The target is a TfoX N-terminal domain-containing protein from Hyphomicrobiales.

Target sequence: MLSQGELDDLFCAFGPVRTRPMFGGGGLYADGLMFAIDVDDCIFLKADSSLAEELERRGCRRFAYLARGREVKLNFWSVPEDALDAPEEMARLAHAALAYARSVAEQKARSGKARSSRPHKPPR

Starting nanobody, numbered sequentially along the chain: QVQLVESGGGLVQAGGSLRLSCAASGFTSSSYITRWYRQAPGKEREWVAAIRSRSGATYYADSVKGRFTISRDNAKNTVYLQMNSLKPEDTAVYYCNVLVMLSGGRLKSYWGQGTQVTVSA

In silico complex, binder last:
């Protein structure tokens, strides 16, 4: 896992980043939302379909892990090498990841307030 | 293999100046970050400044802003830290560090041996 100083440098144009431990690595948070993960010193950004298509075209890889011998893929994609050199580009990508994380959290909050359908019981 | 060699440390009076150098070799990556850290006796190593390899973008710790300037000479593959208006609290071993991205996106740091800077009152 990267140190706080390394994360501060990488995300200097984006803003402050906090970390929390998670399975196999750490979660990267901004505004209380997890927008990225750090696994084995590789940073993966939380990506909706639009960001995922961009990162795939740029040669980035999707995060995956083995569970009971099966590959499980998550909606996180590695940062591209050229963003390492370009703090504003890293910030653009991180803001896109954070925006997606925020939209997911807002959807969850709205779903949590809506009444769920109860199972239908058939008549006797 | 990656090698980083710092030089330019020494003894200087408060208010004086020094220029540190970090000569780098053995890289295969075109995008990397060169950084200076420092460690005073009995303290944790702290970040000082960074410069990007291609863009040349620079960043500084608050404690050195306005006094220190990081720069790069591409022809010599050398990064400099110009330290002006030095204070006794700047006394430390200064380390060069390079952060590169390896195949598969893994980030890796490489460290130099350090050079001593001593600022007398």
């Amino acid at each position: 896992m990267l140190s706080q100083g390394e994360l501060d440098d990488l995300f200097c144009a984006f803003g402050p980043v906090r970390t929390r431990p998670m399975f196999g690595g750490g979660g990267l948070y901004a505004d209380g939302l997890m927008f990225a993960i750090d696994v084995d010193d590789c940073i993966f950004l939380k990506a909706d379909s639009s960001l995922a298509e961009e990162l795939e075209r740029r040669g980035c890889r999707r995060f995956a892990y083995l569970a009971r011998g099966r590959e499980v893929k998550l909606n996180f994609w590695s940062v591209p090498e050229d963003a390492l050199d370009a703090p504003e580009e890293m910030a653009r990508l991180a803001h896109a990841a954070l925006a997606y994380a925020r939209s997911v959290a807002e959807q969850k909050a709205r779903s949590g307030k809506a009444r769920s359908s109860r199972p239908h019981k058939p008549p006797r | 293999q990656v090698q980083l060699v710092e030089s330019g440390g020494g003894l200087v009076q408060a208010g004086g100046s020094l220029r540190l150098s970090c000569a780098a070799s053995g890289f295969t990556s075109s995008s990397y970050i060169t950084r200076w850290y420092r460690q005073a006796p009995g303290k944790e190593r702290e970040w000082v400044a960074a410069i990007r390899s291609r863009s040349g973008a620079t960043y500084y710790a608050d404690s050195v802003k306005g006094r220190f300037t990081i720069s790069r000479d591409n022809a010599k593959n050398t990064v400099y830290l110009q330290m002006n208006s030095l204070k006794p609290e700047d006394t430390a071993v200064y380390y060069c560090n390079v952060l590169v991205m390896l195949s598969g996106g893994r980030l890796k740091s490489y460290w130099g041996q350090g050079t001593q800077v001593t600022v007398s009152a």

All structures and binding outcomes here are computer predictions, not measurements.

## Round 1: position 101

The change is M to L at position 101, in the binder's CDR3, and predicted affinity falls. M101 lies against the target's P80 and E81, whereas L101 keeps only E81. Binder S31 also loses its contact with E81, and binder L107 its contact with target I43. Leucine is similarly hydrophobic but shorter and branched, so it probably cannot follow this surface as flexible methionine does. The starting design remains the template.

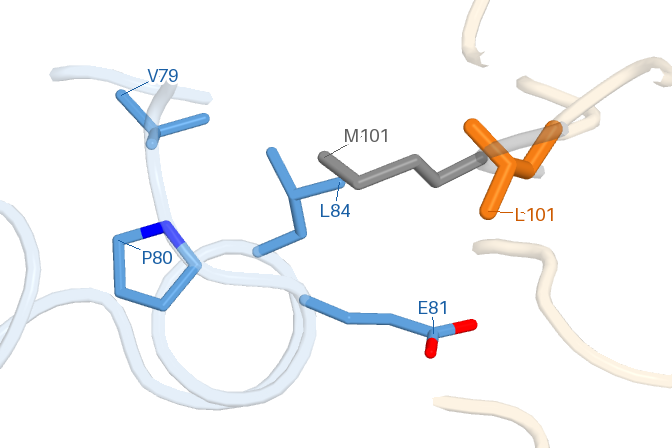
M to L at position 101 beside target V79, P80, E81 and L84, with the old side chain in gray, the new one in orange and target residues in blue. These views use one predicted model apiece and draw its polar contacts as dashes; the text follows the consensus of the predictions, so the two can differ.

## Round 2: positions 32 and 53

This round pairs Y to M at position 32, in CDR1, with S to R at position 53, in CDR2. Predicted affinity rises. The contacts offer little explanation: M32 only grazes target L84 and D85, as Y32 does, and R53 keeps the hydrogen bond that the S53 backbone makes to D85. A positive charge may suit this acidic part of the target, but neither change can be credited separately. Both enter the template.

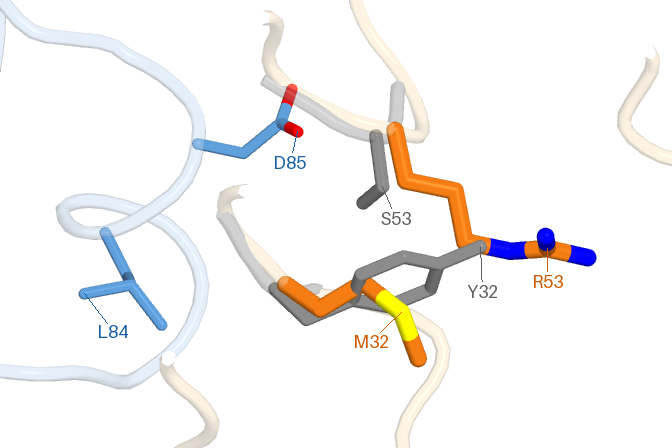
Y to M at position 32 and S to R at position 53, with target L84 and D85.

## Round 3: position 52

With R to I at position 52, in CDR2, predicted affinity decreases sharply. In the template, R52 forms a salt bridge with target D9, hydrogen bonds to its backbone and rests against D85 and P87. Isoleucine can supply neither the charge nor the side-chain hydrogen bond, which may be the cause here. The variant has no reliable modelled position on the target, so its contacts cannot be read. R52 stays.

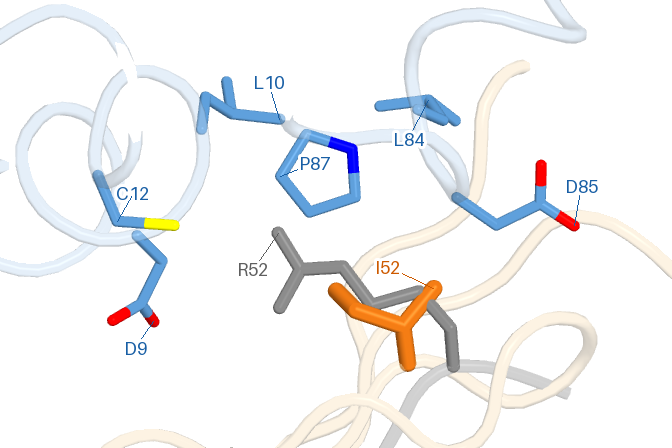
R to I at position 52, with target D9, L10, C12, L84, D85 and P87.

## Round 4: position 105

G to R at position 105, in CDR3, brings a large fall in predicted affinity. G105 lightly brushes target D41 and C42. The arginine skims C42, G59, C60, S78 and V79 without settling against any of them. Meanwhile, binder S29 loses a hydrogen bond to target E81, and M101 comes away from P80. Glycine allows backbone angles that other residues resist, so a bulky replacement may distort the loop. The template keeps G105.

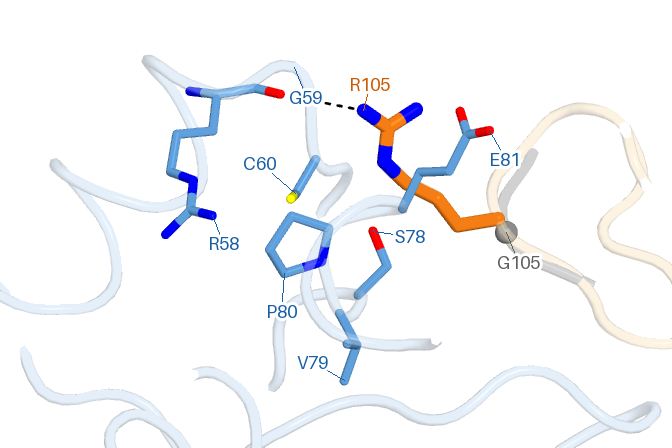
G to R at position 105, with target residues including G59, C60, S78 and V79.

## Round 5: position 107

Next is L to I at position 107, also in CDR3, and predicted affinity increases. L107 sits among the target's hydrophobic L2, I43 and L84, with a backbone-to-backbone hydrogen bond to D41. I107 preserves that bond and the contacts with L2 and I43, but trades L84 for L10. The two side chains are the same size, so the gain plausibly comes from shape. Isoleucine branches closer to the backbone and may fit this patch more snugly. I107 joins the template.

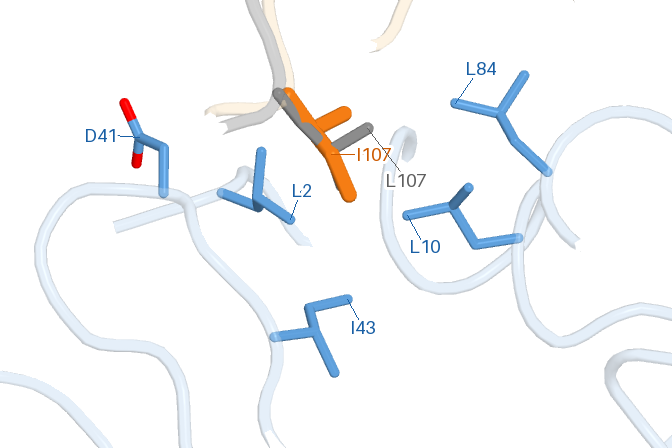
L to I at position 107, with target L2, L10, D41, I43 and L84.

## Round 6: position 33

After I to V at position 33, in CDR1, predicted affinity decreases. I33 reaches both D9 and L84 on the target, while V33, one carbon smaller, holds only L84. In this arrangement of the loops, the extra reach seems useful. The template is unchanged.

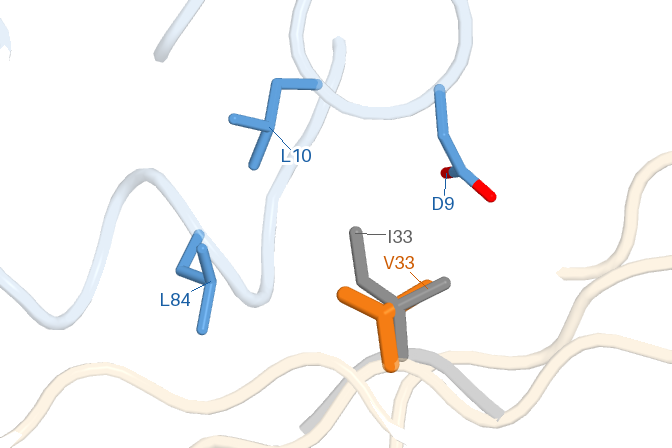
I to V at position 33, with target D9, L10 and L84.

## Round 7: positions 32 and 33

Here M to Y at position 32 accompanies I to V at position 33. Predicted affinity falls steeply. Residue 32 stays peripheral, going from a faint touch on target L84 and D85 to one on D85 alone. V33 now only grazes D9 and L84, where I33 sits firmly. The drop exceeds that for V33 alone, suggesting that tyrosine adds a cost in this setting, perhaps by shifting its neighbour. Neither change is kept.

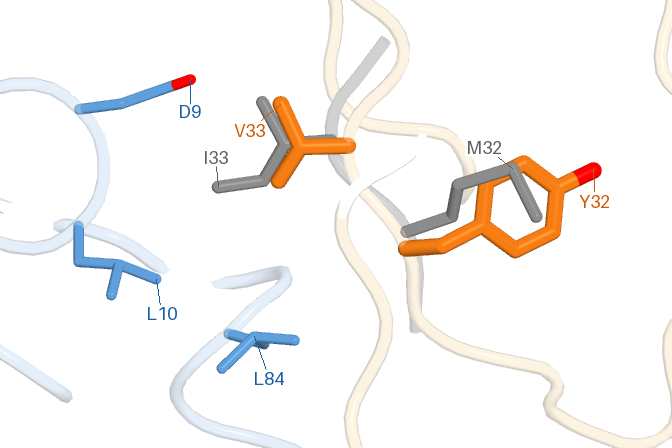
M to Y at position 32 and I to V at position 33, with target D9, L10 and L84.

## Round 8: positions 31 and 33

The CDR1 changes are S to T at position 31 and I to V at position 33, and predicted affinity decreases by a wide margin. T31 retains serine's contact with target E81 and adds a hydrogen bond to it. However, V33 again gives up D9, and the backbone of binder R53 loses its bond to D85. The new bond apparently does not make up for what is lost nearby. The template stands.

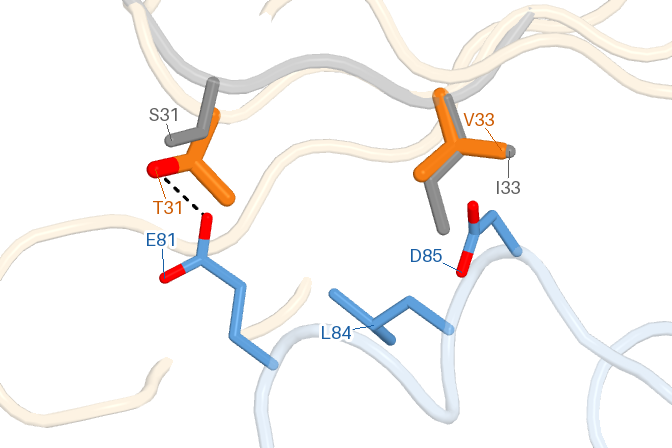
S to T at position 31 and I to V at position 33, with target E81, L84 and D85 and the old binder overlaid on the new pose.

## Round 9: position 52

R to V at position 52 makes predicted affinity fall a long way. Valine still lies against target D85 and P87 but cannot make arginine's hydrogen bond to the D9 backbone. The losses spread along CDR2: R53 and S55 each lose a hydrogen bond with D85, and Y59 leaves P87. Together with round 3, this suggests that R52 steadies the loop in the current template, and it is retained.

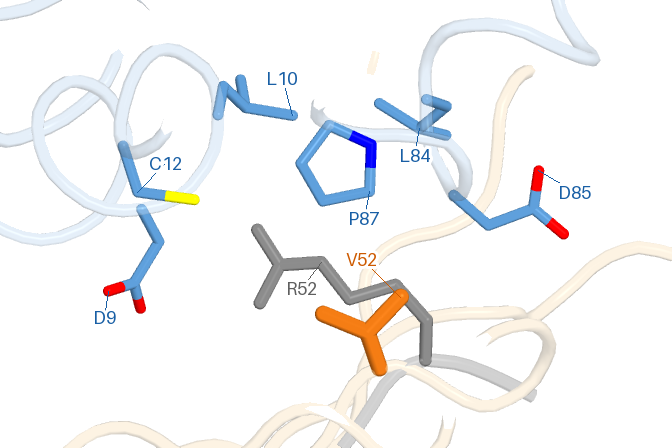
R to V at position 52, with target D9, L10, C12, L84, D85 and P87.

## Round 10: positions 32, 33 and 52

This round combines M to Y at position 32, I to V at position 33 and R to V at position 52. Predicted affinity rises, even though it falls when the same changes are split between rounds 7 and 9.

The interface rearranges. Y32 remains marginal, V33 moves from target D9 and L84 to D85, and V52 keeps only P87. Binder R35 gains a hydrogen bond to the L84 backbone, and framework Y37 comes against target G5 and E6. In exchange, S31 leaves E81, and the backbones of R53 and R54 release D85.

Smaller side chains at both 33 and 52 may let the nanobody settle differently, bringing its framework closer to the target. The gain belongs to the combination, and all three changes pass into the template.

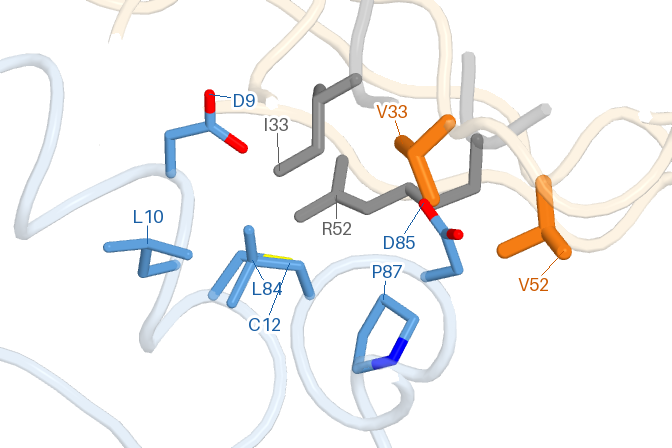
I to V at position 33 and R to V at position 52, with target D9, L10, C12, L84, D85 and P87.

## Round 11: positions 35 and 104

With R to N at position 35, in CDR1, and G to E at position 104, in CDR3, predicted affinity falls sharply. In the template, R35 makes a salt bridge with target D9 and a hydrogen bond to the L84 backbone, while the G104 backbone bonds to target R61. No dependable pose emerges for the variant. Asparagine lacks arginine's reach and charge, and glutamate may strain the loop or be repelled by nearby acidic residues. Either could be responsible, and both are discarded.

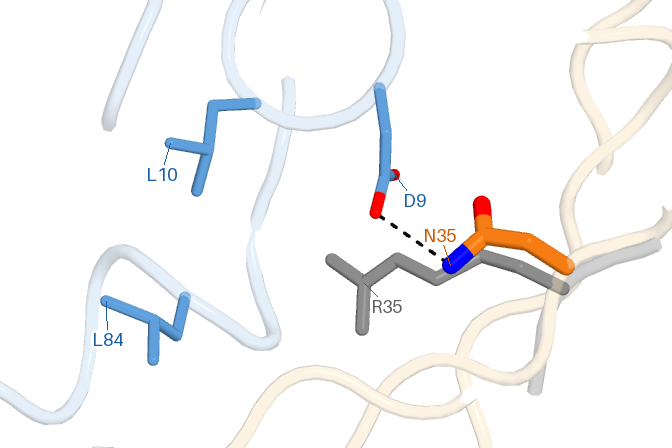
R to N at position 35, with target D9, L10 and L84.

## Round 12: positions 31 and 53

S to T at position 31 comes with R to S at position 53, and the decrease in predicted affinity is large. T31 rests on target E81 and D85, where S31 only brushes D85. S53 touches D85 lightly, whereas R53 has no lasting target contact, and V52 also gains D85. Yet R35 loses its bond to the L84 backbone, and Y37 leaves G5 and E6. Undoing these round 10 contacts may outweigh the local gains. The template stays as it is.

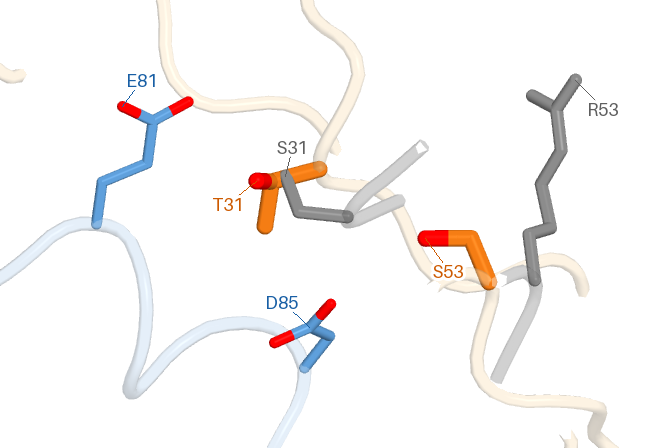
S to T at position 31 and R to S at position 53, with target E81 and D85 and the old binder overlaid on the new pose.

## Round 13: positions 32 and 52

Y to I at position 32 is paired with V to I at position 52. Predicted affinity falls heavily. In the template, Y32 grazes target D85 and V52 sits against P87, but the variant cannot be placed on the target with confidence. The same happens with I52 in round 3, hinting that isoleucine fits poorly there, although I32 may contribute. Y32 and V52 remain.

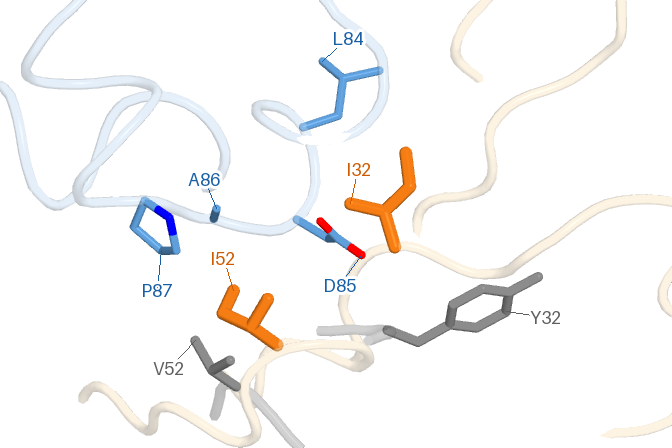
Y to I at position 32 and V to I at position 52, with target L84, D85, A86 and P87.

## Round 14: position 53

R to S at position 53 is now tried alone, and predicted affinity decreases steeply. Unlike R53, S53 makes a backbone hydrogen bond to target D85. Binder V52 also gains D85, and binder R106 bonds to the D40 backbone. The framework loses ground, however, as Y37 leaves target G5 and E6 and W47 leaves D9.

This change alone could therefore account for the fall in round 12. R53 may act indirectly, through long-range attraction to the acidic surface or by shaping CDR2. It stays in the template.

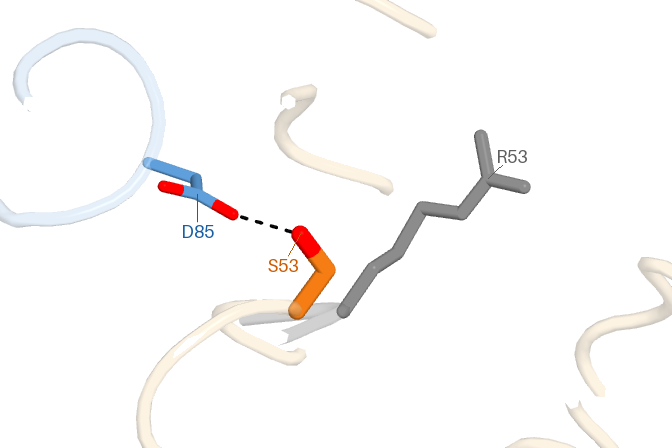
R to S at position 53, with target D85 and the old binder overlaid on the new pose.

## Round 15: position 33

The change is V to N at position 33, and predicted affinity increases. V33 simply lies against target D85. N33 keeps that contact and adds hydrogen bonding, both from its own backbone to D85 and to the backbone of D85. Binder R35 also gains a salt bridge with D85. Since residue 33 now faces an aspartate, a small polar amide plausibly suits it better than a hydrocarbon. N33 is carried forward.

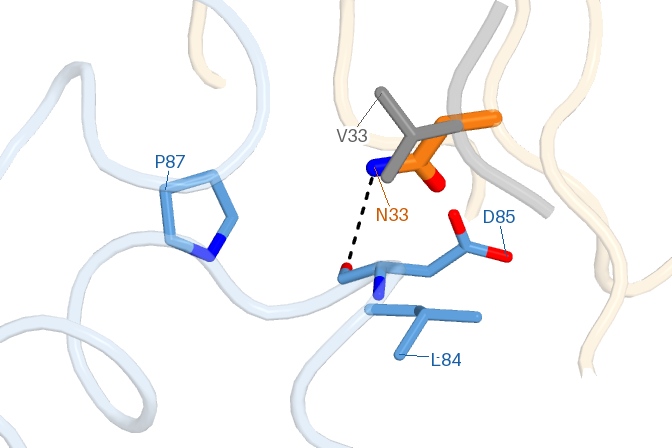
V to N at position 33, with target L84, D85 and P87.

## The resulting design

The best design overall is the one from round 15: QVQLVESGGGLVQAGGSLRLSCAASGFTSSSYNTRWYRQAPGKEREWVAAIVRRSGATYYADSVKGRFTISRDNAKNTVYLQMNSLKPEDTAVYYCNVLVMLSGGRIKSYWGQGTQVTVSA

It differs from the start by I to N at position 33, R to V at position 52, S to R at position 53 and L to I at position 107. Its predicted affinity is far higher, and its interface is modelled with confidence.

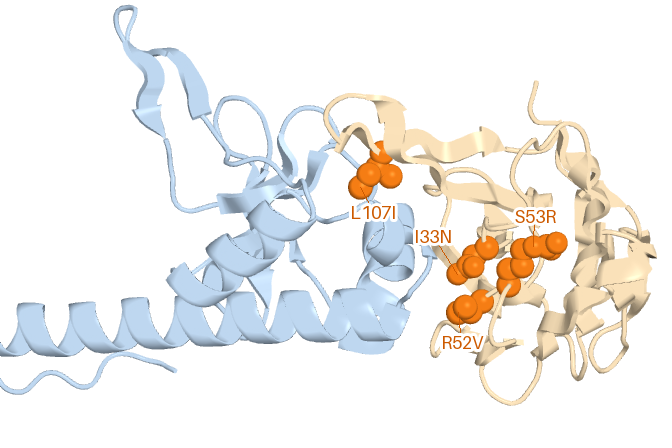
The whole final complex, with the target in pale blue, the binder in pale orange and the side chains that differ from the start as orange spheres.

## What this target wants from a binder

The predictions favor polar and positive partners for the target's aspartates. Binder R35 bridges D9 and D85, while N33 hydrogen bonds with D85. Arginine is preferred over serine at binder position 53, even without a steady contact.

In CDR3, they favor hydrophobic side chains of the appropriate shape: flexible M101 across target V79, P80, E81 and L84, and branched I107 against L2, I43 and L84. Binder L99 on target L10, R106 on D41 and S109 bonded to E6 also contribute contacts, though none is varied here.

Aromatic residues cover the target's helices. Binder Y37 and W47 lie along the stretch from G5 to C12, and Y59 touches C12, A13 and P87 and hydrogen bonds to E88. Beside P87, a small V52 is favored only in company with the round 10 changes at positions 32 and 33.

The predictions argue against leucine at binder position 101, arginine at 105, isoleucine at 52, and replacing R35 and G104 together. They also discourage trading the framework contacts for extra loop contacts near D85. Positions 32, 33 and 52 are best judged as a group, because the predicted effect of a change there depends on the others.